Changes to a nanobody directed at a bacterial nucleotidyltransferase domain

The target is a bacterial nucleotidyltransferase domain-containing protein.

Target sequence: MTDRDRDIARQFKAVIERCGVPVVKLILYGSRARGDATDESDLDLMVVLESADPDFDEAVERVAWQVGFDSGIVVSTVVFTRDELEKSPLRCSPFVNTVQREGIAV

Starting nanobody, numbered sequentially along the chain: EVQLVESGGGLVQAGGSLRLSCAASGSTSNIREQRWYRQAPGKQRELVASILWSGDVKYVDSVKGRFTISRDNAENTLYLQMNSLKPEDTAVYYCWDLIKPGIHHHYWGQGTQVTVSS

Structure prediction before any mutation:
Amino acid sequence: MTDRDRDIARQFKAVIERCGVPVVKLILYGSRARGDATDESDLDLMVVLESADPDFDEAVERVAWQVGFDSGIVVSTVVFTRDELEKSPLRCSPFVNTVQREGIAV
Amino acid sequence: EVQLVESGGGLVQAGGSLRLSCAASGSTSNIREQRWYRQAPGKQRELVASILWSGDVKYVDSVKGRFTISRDNAENTLYLQMNSLKPEDTAVYYCWDLIKPGIHHHYWGQGTQVTVSS
């Protein structure tokens, strides 16, 4: 993960928080977290929220679009609530396990 | 799945105008973002303009004020109106669609050539 990748993720986090999205944590994962990305790779973010709401999902999409466009990359997001990650079968999924293992908190 | 077909490219003199179209077919109900990209010979493909599901738009600085992205949801067609064309706008223009939910799926068109003569 480059300093540029971290700065983009931090900008994304700050903007969604200003929109009132209840962010618990933001995790950068995928090729940029592993260190095998190109400049054209997606910036993959797992957004962990306190609670679910369609308005939060739309805000996350809009901010990903804004930040991604301004940065010249695709910011790709997946959204989970804290309860989904701690109390549901998703906590055992290969995807979530991979993100927990290789992801970088922002 | 979505298939994208661009049209409307051609040869135009500097200062002229063209309107590009990108017709989408297939499962188009979940398009979340649409973009125009362009690629000049020997250069990397570059972002030109984007339109979000909400209708909000963004442009790169080099085309701002000259290009307008829009769409017709009834016709499933994305447009790029290009005015005040310059020789540096010469490129193959591609449309790009982002489909959600779940894993993001990106779909590309085949491209349409725009040539701006001085």

All structures and binding effects described here are predicted by computation, and none is measured.

Round 1 makes the CDR1 change E33->D, and predicted affinity falls sharply. In the starting design, E33 lies against target W65 and hydrogen bonds to it, whereas the variant cannot be placed reliably. Aspartate keeps the charge but is one methylene shorter, so reach probably matters here.

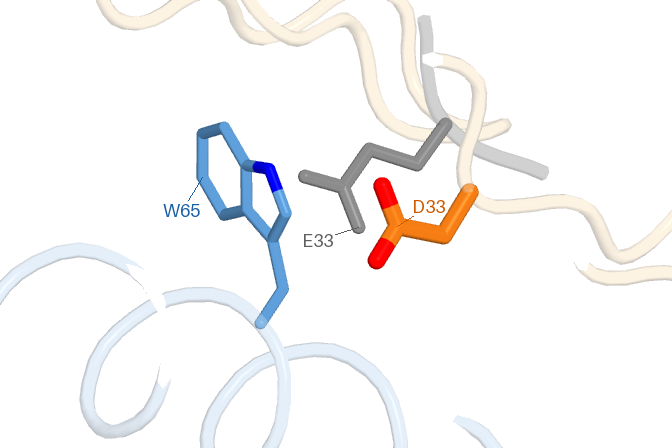
E33->D, with the old side chain in gray, the new one in orange and target W65 in blue. Throughout, dashed lines are the polar contacts of just the one model drawn; the text goes by what most predictions agree on, which may be fewer bonds.

Round 2 combines L52->F and Y59->F in CDR2, and scores far below the parent, the best design so far. L52 rests against target R62 and W65, while Y59 only grazes target F69. A phenyl ring may be too bulky at 52, but no dependable complex emerges to show this.

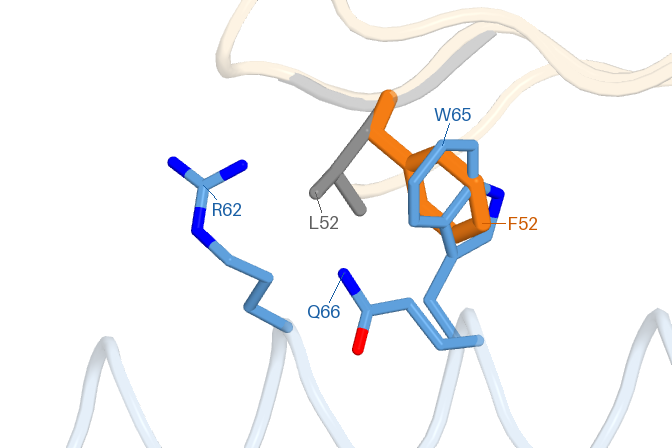
L52->F, laid onto the parent's pose beside target R62, W65 and Q66.

With H106->Q in CDR3, round 3 gives what is expected to be a much stronger binder. The histidine hardly meets target D42, whereas glutamine hydrogen bonds to it, probably because its flexible amide is better placed to reach the carboxylate. The gain comes despite a lost salt bridge between binder K100 and target E61. This variant becomes the parent.

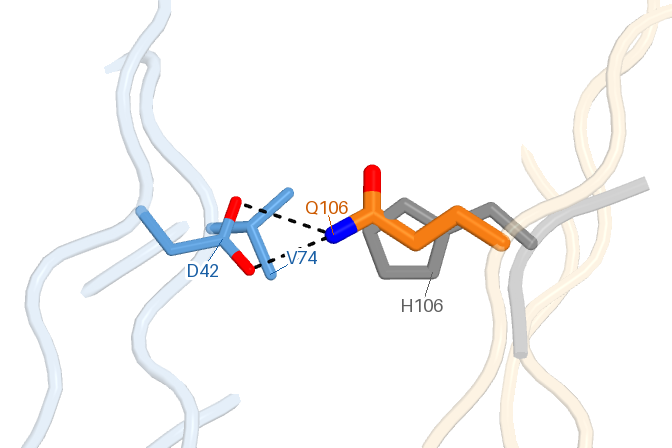
H106->Q with target D42 and V74.

Round 4 pairs W53->Y in CDR2 with L98->Y in CDR3, and underperforms in silico. Packing at position 53 shifts from target E58 to E61, and Y98 hydrogen bonds to target S76 where leucine had no lasting contact. These contacts do not clearly explain the decline, and neither change is kept.

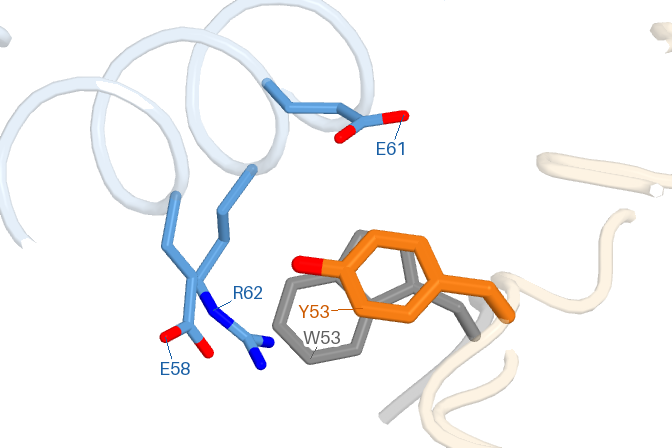
W53->Y with target E58, E61 and R62.

In round 5, S50->Y and D56->L in CDR2 lower predicted affinity greatly. S50 hydrogen bonds to target W65 and sits against F69, while D56 forms a salt bridge with target R62 and also contacts W65. The variant has no reliable binding mode. Leucine cannot keep the ion pair, and tyrosine may not fit beside the target's aromatic rings.

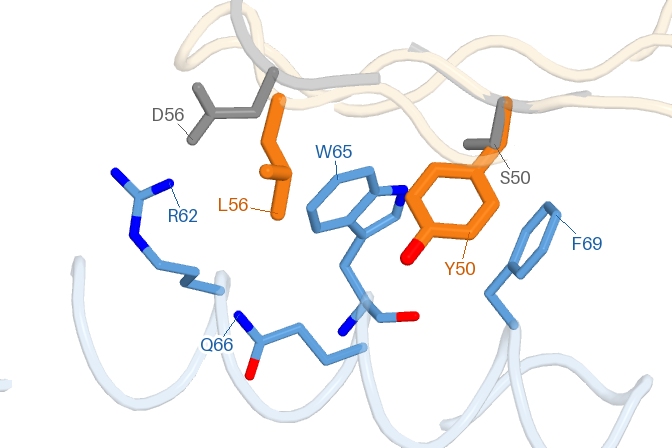
S50->Y and D56->L, laid onto the parent's pose with target R62, W65, Q66 and F69.

Round 6 joins S50->Y to its CDR2 neighbor L52->T, and scores far below the parent. No trustworthy complex is obtained. Besides possible crowding at 50, threonine offers less nonpolar surface than leucine for covering target R62 and W65, so either change could be responsible.

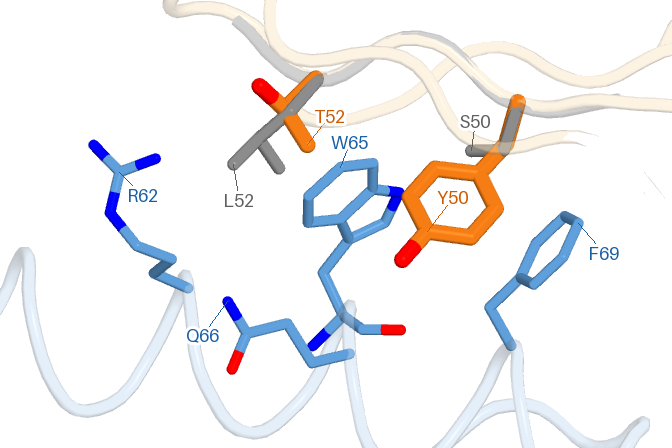
S50->Y and L52->T, overlaid on the parent's pose near target R62, W65, Q66 and F69.

The round 7 variant, with R32->W in CDR1 and D56->Q in CDR2, is expected to be a much weaker binder. In the parent, R32 forms a salt bridge with target E61, as D56 does with target R62. Both replacements are neutral, which may be why the variant finds no convincing position on the target.

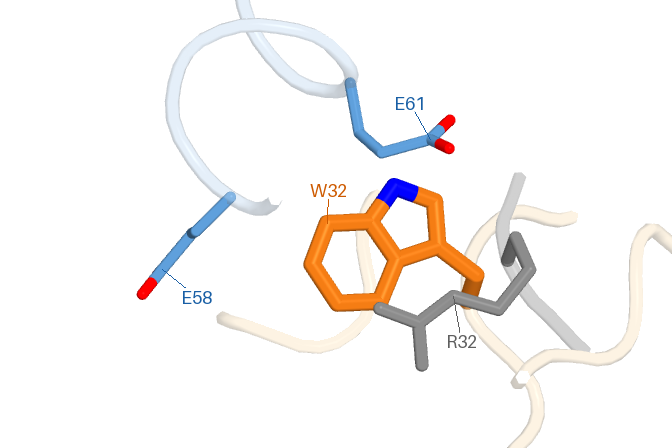
R32->W with target E58 and E61.

Round 8 makes H104->N in CDR3, and predicted affinity is essentially unchanged. Asparagine turns a marginal contact with target S76 into a hydrogen bond. That bond may only repay the cost of displacing water from the two polar groups. The parent keeps H104.

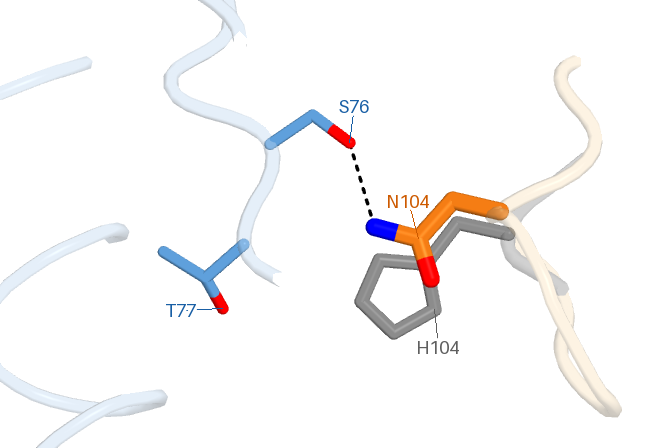
H104->N with target S76 and T77.

Round 9 introduces R35->P in CDR1 and Q106->W in CDR3, and heavily underperforms in silico. R35 hydrogen bonds to the backbone of target I73, and Q106 to target D42, but the variant's placement is uncertain. Proline has no hydrogen bond donor and may distort the nanobody's backbone, while tryptophan may be too large for the site beside D42.

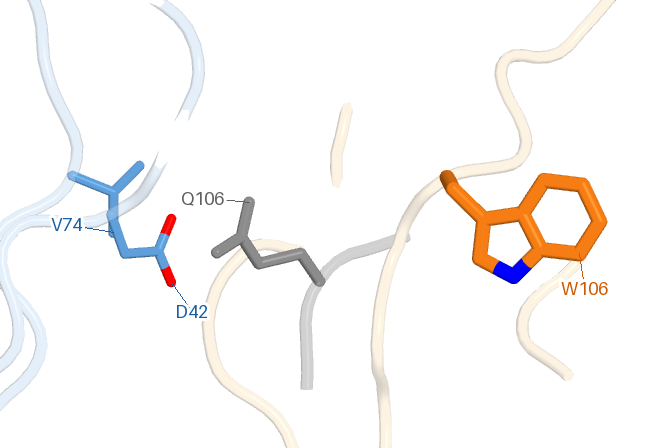
Q106->W, laid onto the parent's pose with target D42 and V74.

In round 10, L52->G and W53->Y in CDR2 make predicted affinity fall steeply. The parent's leucine covers target R62 and W65, and its tryptophan leans on target E58. The variant yields no credible complex. Glycine removes the side chain and loosens the loop, a plausible cause that this pair does not isolate.

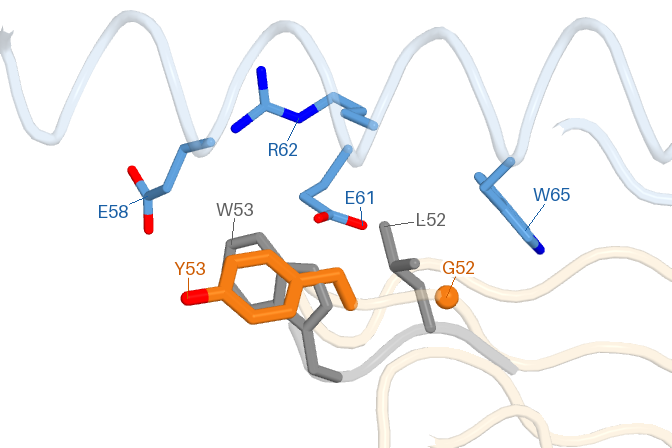
W53->Y and L52->G with target E58, E61, R62 and W65.

Round 11 makes P101->R and H104->Y in CDR3, and scores above the parent. Position 101 has no persistent target contact before or after. Where H104 only brushed target S76, the longer Y104 hydrogen bonds to target E61, and binder R32 gains packing against that same glutamate. The contacts point to the tyrosine, although R101 could contribute through loop shape or its charge near an acidic surface. Both changes are carried forward.

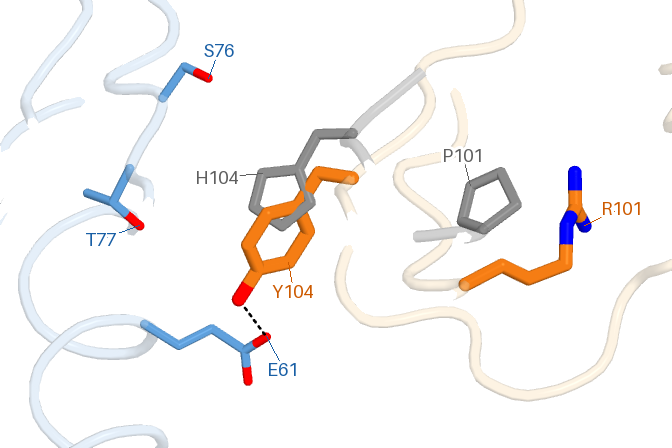
H104->Y and P101->R with target E61, S76 and T77.

Round 12, with D56->F in CDR2 and Q106->R in CDR3, scores far below the new parent. F56 lies against target R62 and W65 but gives up the salt bridge, while R106 replaces the hydrogen bond to target D42 with an ion pair. Elsewhere, binder R32 and W53 lose their packing against target E61 and E58, and binder R35 loses its bond to target I73. These scattered losses suggest a shift in seating that the new ion pair cannot offset.

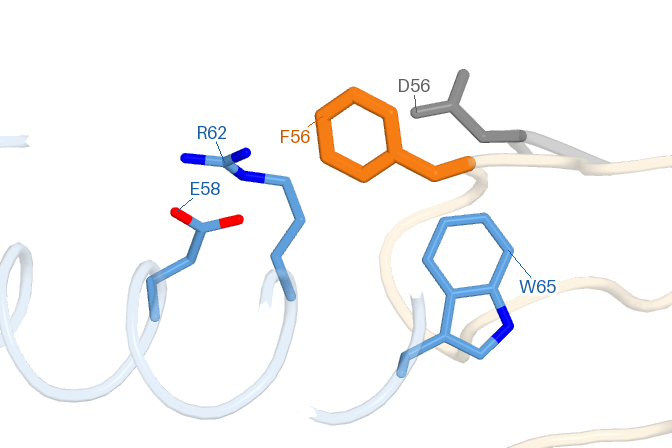
D56->F with target E58, R62 and W65.

Round 13 couples S50->Y with V57->L in CDR2, and the result is expected to be a far weaker binder. V57 only skims target W65, whereas S50 engages both W65 and F69, and the variant cannot be positioned with confidence. Every variant carrying Y50 fares this way, which suggests crowding, though that change is never made alone.

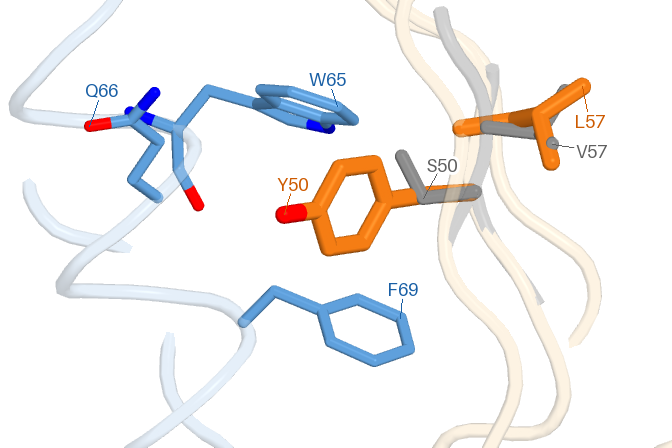
S50->Y and V57->L, overlaid on the parent's pose with target W65, Q66 and F69.

Round 14 tests W53->Y alone and scores about level with the parent. Tryptophan rests on target E58 and hydrogen bonds to target E61, and tyrosine swaps those roles. Either aromatic ring with a polar donor seems to serve at this CDR2 position. W53 is retained.

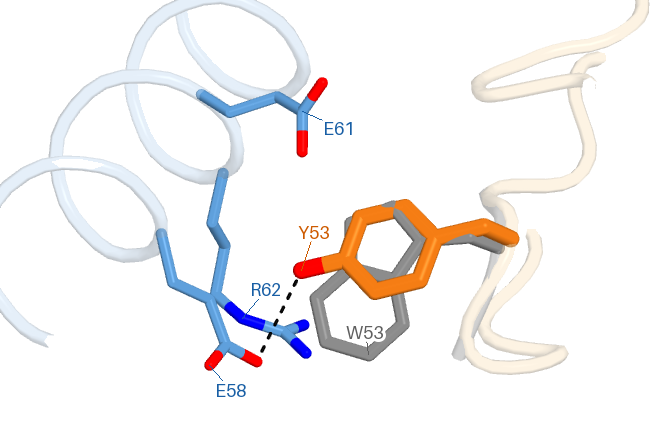
W53->Y beside target E58, E61 and R62.

In round 15, Y59->M in CDR2 accompanies L98->Y in CDR3, and predicted affinity rises. Position 59 remains at the fringe of target F69, while Y98 adds packing against target V74 that leucine did not provide. This nonpolar contact may explain the gain, but Y98 is also present in the lower-scoring variant of round 4, where it bonds to target S76 instead. Its value may therefore depend on its neighbors, or M59 may contribute. Both changes enter the parent.

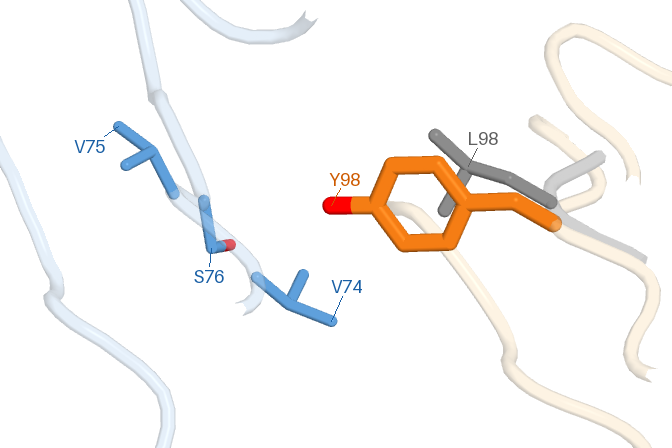
L98->Y with target V74, V75 and S76.

Round 16 combines R35->K in CDR1 with L52->G in CDR2, and underperforms in silico by a wide margin. No reliable arrangement of the complex is found. Lysine keeps the charge but may miss arginine's bond to the backbone of target I73, and glycine again removes the cover over target R62 and W65.

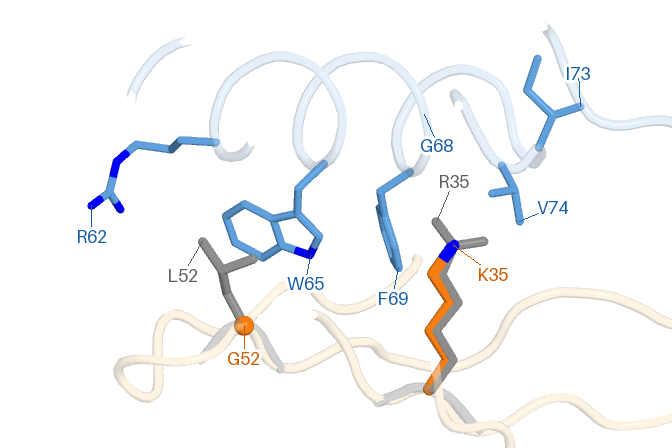
R35->K and L52->G, laid onto the parent's pose with target R62, W65, G68, F69, I73 and V74.

Round 17 makes S50->T in CDR2, and predicted affinity falls sharply. Threonine preserves the hydrogen bond to target W65 and the contact with F69, and adds packing against W65. However, binder K58 loses its salt bridge to target D70. One extra methyl group seems enough to disturb the neighboring contacts, and S50 stays.

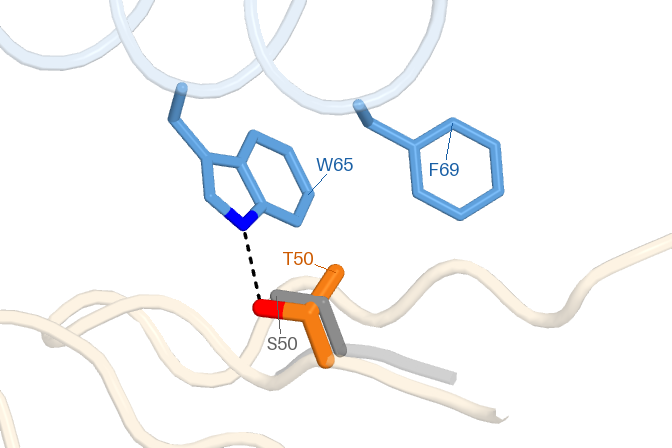
S50->T with target W65 and F69.

The best design is that of round 15, which carries Y59->M, L98->Y, P101->R, H104->Y and H106->Q. It scores far above the starting nanobody, and its interface is predicted with confidence.

Final sequence: EVQLVESGGGLVQAGGSLRLSCAASGSTSNIREQRWYRQAPGKQRELVASILWSGDVKMVDSVKGRFTISRDNAENTLYLQMNSLKPEDTAVYYCWDYIKRGIYHQYWGQGTQVTVSS

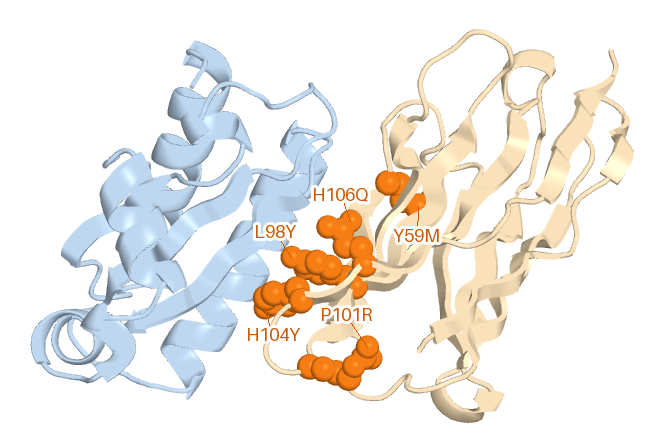
The final complex, with the target in pale blue, the binder in pale orange and side chains that differ from the start as orange spheres.

The predictions favor a binder that preserves its close fit around W65 and F69 of the target helix. That fit uses a full-length glutamate at 33, a small serine at 50 and leucine at 52, supported by binder L47, K58 and V60. Complementary charges surround it, with binder R32, D56 and K58 pairing with target E61, R62 and D70, while binder R35 bonds to the backbone of target I73. Position 53 accepts tryptophan or tyrosine.

Each predicted gain involves CDR3. The clearest preference is for glutamine at 106, facing target D42. Tyrosine at 104 reaching target E61, and tyrosine at 98 joining binder W96 against target V74, are favored only as members of paired changes. The predictions argue directly against shortening E33 or enlarging S50. On the less certain evidence of paired changes, they also disfavor replacing L52 or R35, neutralizing R32 or D56, and placing tryptophan or arginine at 106.